# Editing a minibinder against a FAS1-like dehydratase domain

A tryptophan on a helix marked the binding site on this target, a FAS1-like dehydratase domain-containing protein from Pseudomonadota. Around it lay a proline, another tryptophan, a leucine at a helix end and a strand rich in aromatic residues.

Target sequence: MNATPTPAELSDAEVERFLAGMVGPAGRPERMAIEAGAARRMALALDNHDPVHYDREVALSRGYRGVVAPWPLLWLVYFTCNDPDVHHDFPFGKALVHGQDGYEFFEPMIVGDVVTMRMEIVEARLKHGKSGRLGQIVERRSFVNQYGQLCANLTTTLFRR

Starting minibinder, 83 residues: MKFRVSVRDGDKEVELVIEPDSPIEIPEPSGTATIELDGRTVTVRFPSGRRFRIHLPDEFDPEDASDAATQVATLLLIDRVLR

Predicted starting complex, target first:
């Protein structure tokens, strides 16, 4: 772990150029099947007893294609699909600060669906903070079912230093 | 450190600013769910009276417990705001 370049070795312009080069699709798309057991366990853990998450007949009567996964199950899809090595060549050190998450929800995830996550870096900017320079990185993850319907977006703001 | 979570579904939009040093309250139809951090222990209380705790062992940094509380709050916010 000896080769991490220091920010002092790169000008602001050089850092900004590296950051601009990061923008775009990143990592490999990955997928997860939405299983009934996982959906049930997430709902129970959060004390959510809405039968739409448990009973197919209820879900159908409400107009869904099947049992609806509670939205927090998106978190399991994220952890299953996420590639932790995406920022591995970053010109700062290894520190990472998670600043905020933004969720947008659209089509529900239905038990039996296969959800694919794709990730892109939509913004990467040099900032000057109290402890020196840092990289602000905005990541956007899309979650799309097997029919091509958008289920959710997750936008995450991170700071590297 | 503050952490911001926003949730959008059509015209519905909710934002929560999480400060782990203070109790986090998630309103829901039957009352308020609360998440509290005390040292390395995250306690969740539901309006039903059910609760659970997450205790982080000593090998974790204090920030890890704060992150755990933030994650639980995020999951509850996502689950409750769109019900």

All structures and binding effects here were computed, and only experiments could confirm them.

The binder's first strand paired with the target strand from D101 to F105, while its helix lay across target L46, P72 and W75. Each step edited the parent, meaning the best design so far. Residues below belong to the binder unless labelled as the target's.

## 1. Positions 1, 4 and 79

The edits were M to S at position 1, R to K at position 4 and D to Y at position 79. M1 had no stable contact, and R4 paired its backbone with target D101. On the helix, D79 sat against target L46, N48 and P72, hydrogen-bonding to the asparagine.

The combination was predicted to be highly detrimental to binding, so the parent stayed. No reliable pose emerged. Tyrosine may have been too bulky for the aspartate's niche, though the other edits could have contributed.

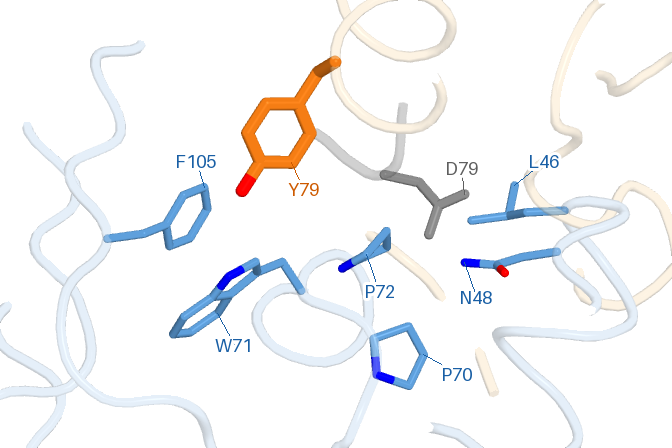
D to Y at position 79, overlaid on the parent's pose, with the old side chain gray, the new one orange and target residues including L46, N48 and P72 blue. Each close-up shows one of several predicted models, with close polar atoms joined by dashes; only those that persist from model to model count as bonds in the text.

## 2. Positions 28, 51 and 75

This step changed E to A at position 28, R to V at position 51 and L to I at position 75. Loop residue E28 and strand residue R51 made no lasting contact; helix residue L75 touched target L46, P72 and W75.

The modelled interaction gained strength, and the variant became the parent. I75 rested on target L46 and P72, and D9 now met target F105, although L76 and R80 lost their hold on target L46, and I78 on target W71. Isoleucine may have seated the helix differently, but the contacts did not clearly explain the gain.

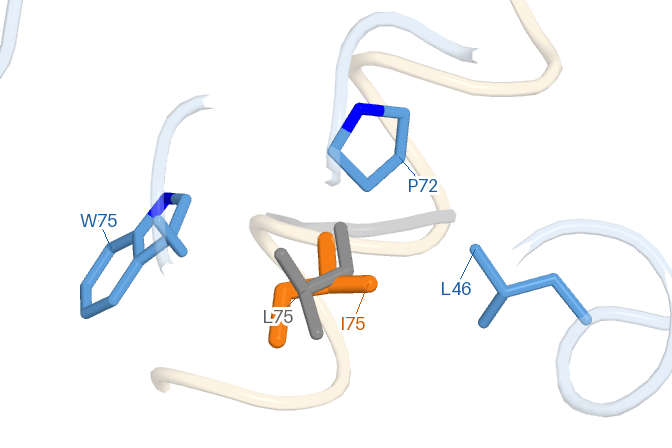
L to I at position 75, beside target L46, P72 and W75.

## 3. Positions 3 and 8

The first strand received F to W at position 3 and R to E at position 8. F3 had covered target H98 through D101. R8 had paired its backbone with target Y103 and F105 and formed a salt bridge with target E104.

The variant was expected to associate far less readily than the parent and was dropped. It could not be placed with confidence. Glutamate plausibly repelled target E104, and tryptophan may have crowded the paired strands.

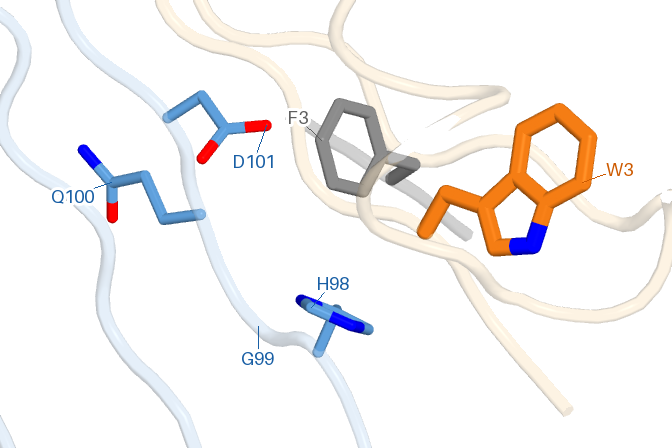
F to W at position 3, beside target H98, G99, Q100 and D101.

## 4. Positions 4, 8 and 76

The edits were R to K at position 4, R to E at position 8 and L to E at position 76. R4 had paired with target G99 and D101, R8 had bridged to target E104, and helix residue L76 had grazed target L46.

These edits were predicted to harm binding severely, and the parent stood. The pose was uncertain. Charge repulsion at position 8 was again a suspect, as was an acid near the nonpolar target L46.

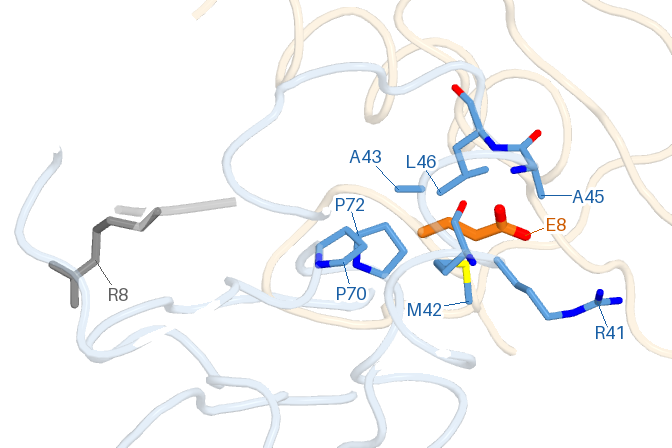
R to E at position 8, overlaid on the parent's pose, with target R41, M42, L46 and P72.

## 5. Positions 8, 46 and 78

This step combined R to Y at position 8, F to W at position 46 and I to R at position 78. R8 had engaged target E104, strand residue F46 target L46 and D47, and helix residue I78 target P72, Y103 and F105.

The computed interaction lost much of its strength, so the edits were discarded. No dependable pose was found. Burying arginine among nonpolar rings was probably costly, on top of losing the salt bridge.

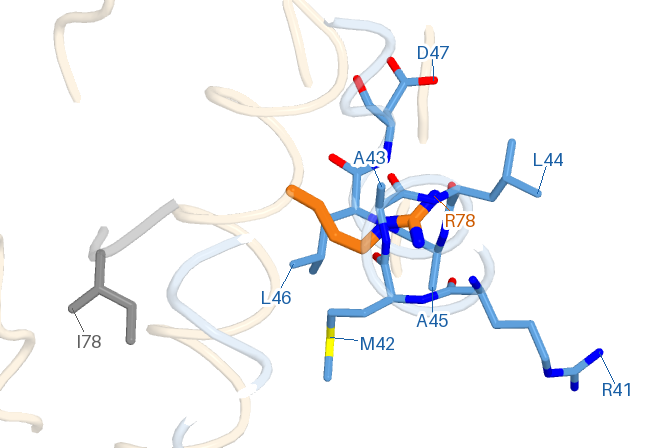
I to R at position 78, overlaid on the parent's pose, with target R41 through D47.

## 6. Positions 50 and 74

The edits were R to I at position 50 and T to M at position 74. Strand residue R50 had hydrogen-bonded to the backbone of target L44 and formed a salt bridge with target D47. Helix residue T74 had touched target Y103.

The variant was predicted to associate far less readily than the parent, which was kept. Its placement was unresolved. Arginine can donate hydrogen bonds to carbonyls exposed at a helix end, and isoleucine cannot; the longer methionine may also have fitted poorly.

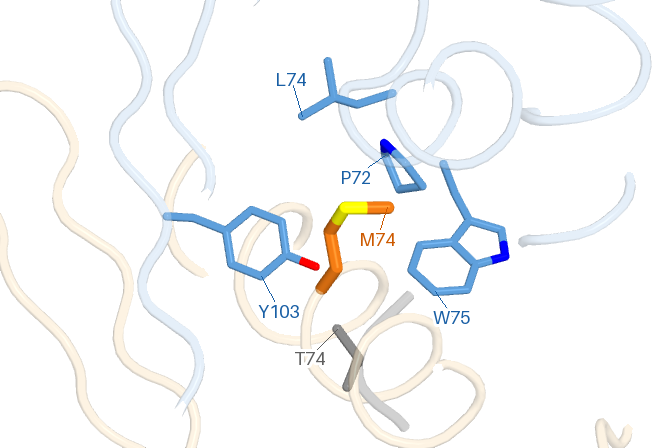
T to M at position 74, beside target P72, L74, W75 and Y103.

## 7. Positions 8 and 50

This step changed R to Q at position 8 and R to Q at position 50. The arginines had formed salt bridges with target E104 and D47, respectively.

The pair was computed to be very unfavorable for binding and was rejected. The binder took a different pose, with Q8 making no stable contact and Q50 only brushing target D101 and Y103. Since glutamine remains polar, this suggested that charge or reach mattered at one or both positions.

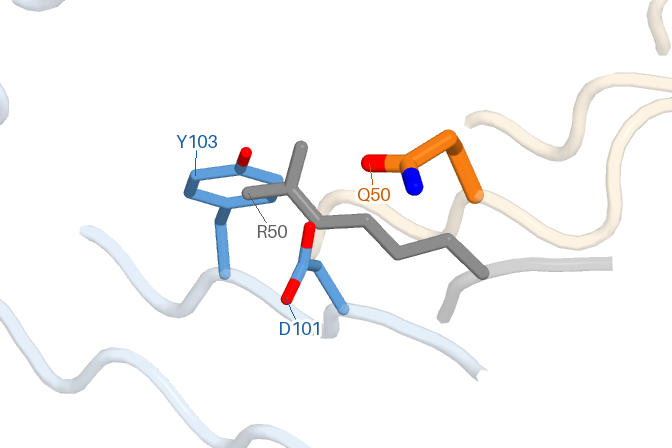
R to Q at position 50, with the parent overlaid on the variant's pose, near target D101 and Y103.

## 8. Positions 46, 71 and 78

The edits were F to P at position 46, Q to L at position 71 and I to L at position 78. F46 had covered target L46 and D47, helix residue Q71 had skimmed target W75, and I78 had met target P72, Y103 and F105.

The predicted interaction weakened greatly, leaving the parent in place. L71 packed against target W75 and F79, and L78 kept the isoleucine's partners. However, P46 made no lasting contact, and S48 and R50 lost their polar bonds to the target. Proline, lacking a backbone NH, may have distorted the strand that positioned them.

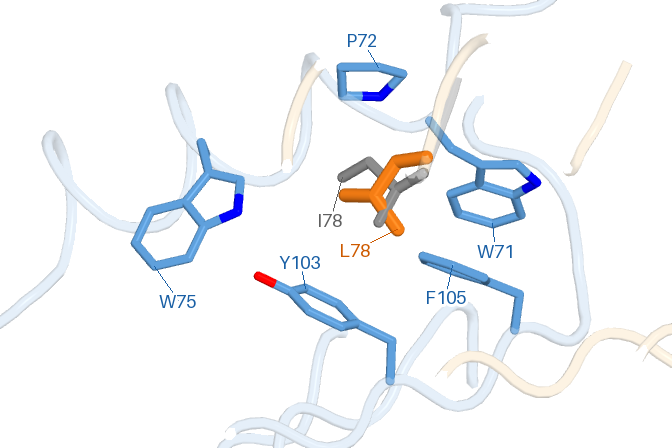
I to L at position 78, among target W71, P72, W75, Y103 and F105.

## 9. Positions 79 and 83

This step changed D to H at position 79 and R to L at position 83. Both D79 and the terminal R83 had hydrogen-bonded to target N48.

The variant was expected to associate much less readily than the parent and was set aside. H79 still touched target L46 and N48, while L83 only grazed that asparagine. Both hydrogen bonds were gone, and added packing elsewhere along the helix apparently could not compensate.

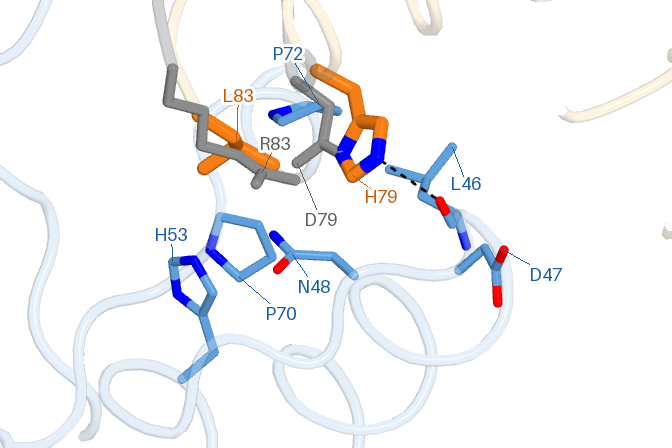
D to H at position 79 and R to L at position 83, near target L46, D47, N48 and P72.

## 10. Positions 6, 48 and 50

The edits were S to H at position 6, S to Y at position 48 and R to L at position 50. S6 had paired its backbone with target D101 and Y103. Loop residue S48 had hydrogen-bonded to target D47, and R50 had held target L44 and D47.

The set was predicted to be strongly detrimental, so the parent remained. No trustworthy pose resulted. Replacing both polar partners of target D47 was one plausible cause.

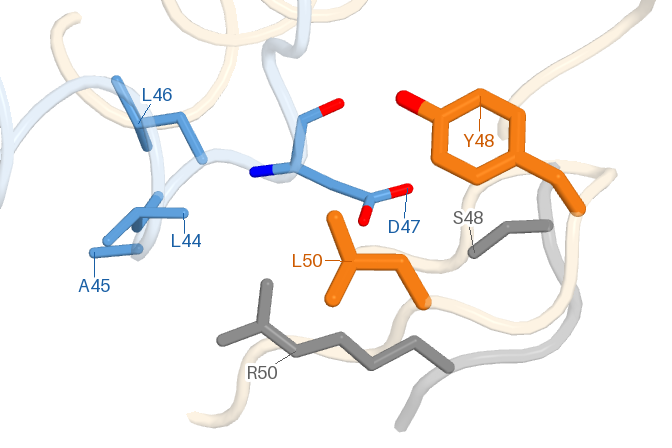
R to L at position 50 and S to Y at position 48, overlaid on the parent's pose, with target L44 through D47.

## 11. Positions 9 and 68

This step changed D to R at position 9 and A to L at position 68. D9, on the first strand, had touched target F105; A68, on the helix, had no stable contact.

The modelled interaction grew stronger, and this variant became the parent. R9 lay against target W71 and F105 and hydrogen-bonded to the backbone of target F106, while R50 gained a bond to the backbone of target A45. Arginine's long stem and polar tip probably extended the interface, although L68, still out of contact, could have helped by stabilizing the binder.

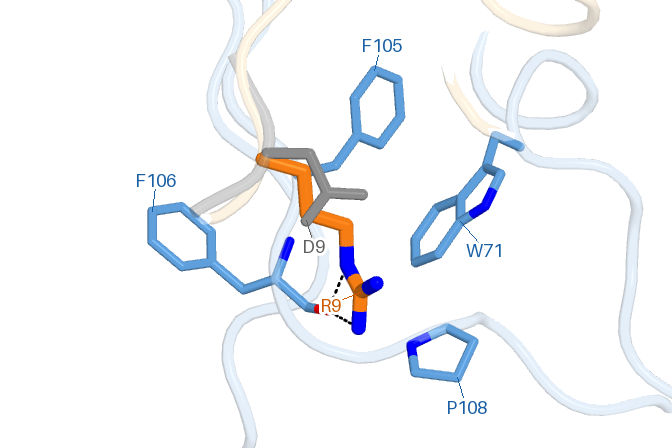
D to R at position 9, beside target W71, F105, F106 and P108.

## 12. Positions 46, 75 and 78

The edits were F to P at position 46, I to H at position 75 and I to L at position 78. In this parent, F46 touched target L46 and D47; I75 touched target L46, P72 and W75; and I78 touched target W71, P72, Y103 and F105.

The variant was predicted to associate less readily and was not kept. H75 traded target L46 for M42, L78 lost target W71, and P46 fell out of contact. As in step 8, S48 and R50 lost hydrogen bonds, again implicating the nearby proline, though both variants also carried L78.

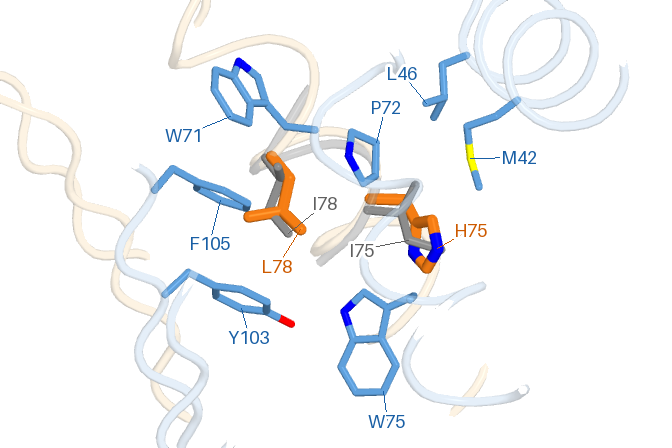
I to L at position 78 and I to H at position 75, near target M42, P72, W75 and Y103.

## 13. Positions 27 and 71

This step changed P to H at position 27 and Q to S at position 71. Strand residue P27 had no lasting contact, and Q71 rested on target W75.

The edits were computed to be roughly neutral for binding, so the parent stayed. H27 made no stable contact and S71 still met target W75, suggesting that glutamine's length was dispensable.

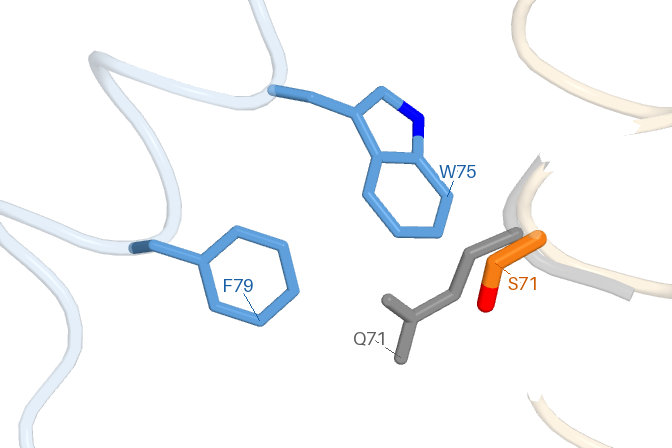
Q to S at position 71, beside target W75 and F79.

## 14. Positions 2, 19 and 71

The edits were K to N at position 2, E to R at position 19 and Q to S at position 71. Of the loop residues, K2 had brushed target G99 and E19 had no regular partner. Q71 had touched target W75.

The predicted interaction kept about the strength of the parent, which was retained. Contacts at the edited positions were unchanged, consistent with their having minor roles.

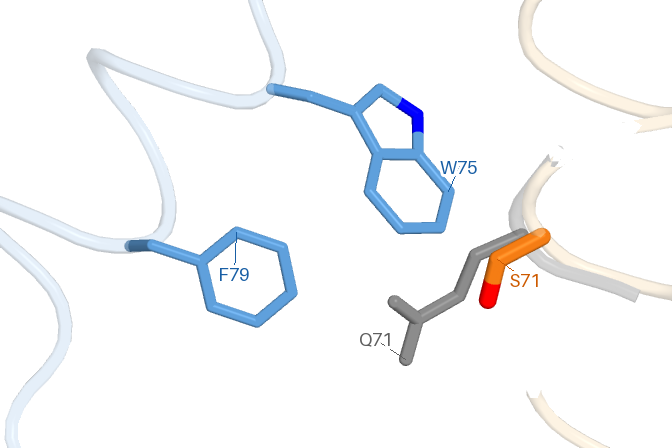
Q to S at position 71 in this variant, with target W75 and F79.

## 15. Positions 78 and 79

The helix received I to M at position 78 and D to M at position 79. I78 had nestled among target W71, P72, Y103 and F105. D79 had touched target L46 and P72 and hydrogen-bonded to target N48.

The variant was expected to associate far less readily than the parent and was dropped. M78 additionally reached target W75, and M79 target P70, but position 79 lost its hydrogen bond. R83 exchanged its bonds to the target backbone for one to target N48. As in step 9, extra packing seemed a poor substitute for well-placed polar bonds.

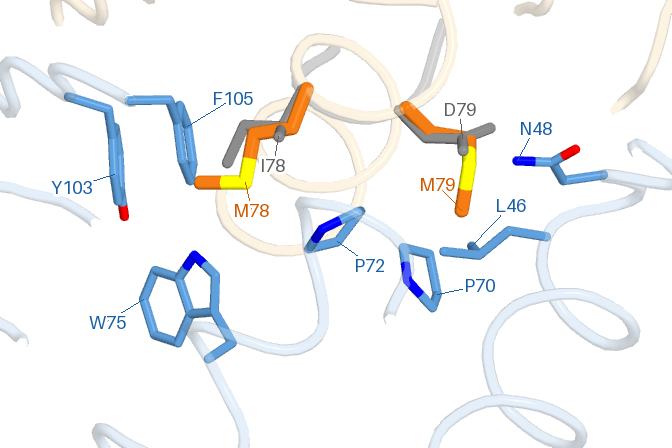
I to M at position 78 and D to M at position 79, near target L46, N48, P72, Y103 and F105.

## What the predictions favored

The best design came from step 11 and was predicted to bind far better than the start, with a confidently modelled interface. It carried A28, V51 and I75 from step 2, together with R9 and L68.

Final sequence: MKFRVSVRRGDKEVELVIEPDSPIEIPAPSGTATIELDGRTVTVRFPSGRVFRIHLPDEFDPEDASDLATQVATILLIDRVLR

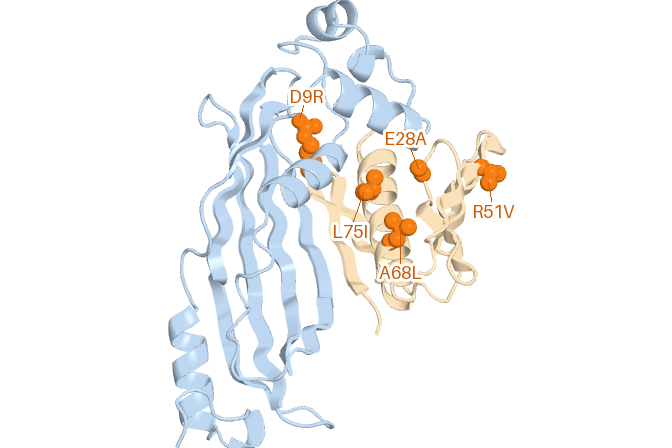
The final complex, with the target pale blue, the binder pale orange and side chains that differ from the start as orange spheres.

Because edits always came in groups, the preferences at single positions remained inferences. The predictions favored a binder strand paired along target G99 to F105, with phenylalanine at 3, arginine at 8 facing target E104, and arginine at 9 reaching target W71 and F106. On the helix, they favored branched nonpolar side chains, I75 and I78, over target P72 and its aromatic neighbours.

Around target L44 to N48, they favored F46 for packing and S48, R50, D79 and R83 for hydrogen bonds. Positions 2, 19, 27 and 71 tolerated the edits of steps 13 and 14. The predictions argued against removing arginine at 8 or 50, placing proline at 46, burying a charge at 78, or trading the aspartate at 79 for a larger side chain.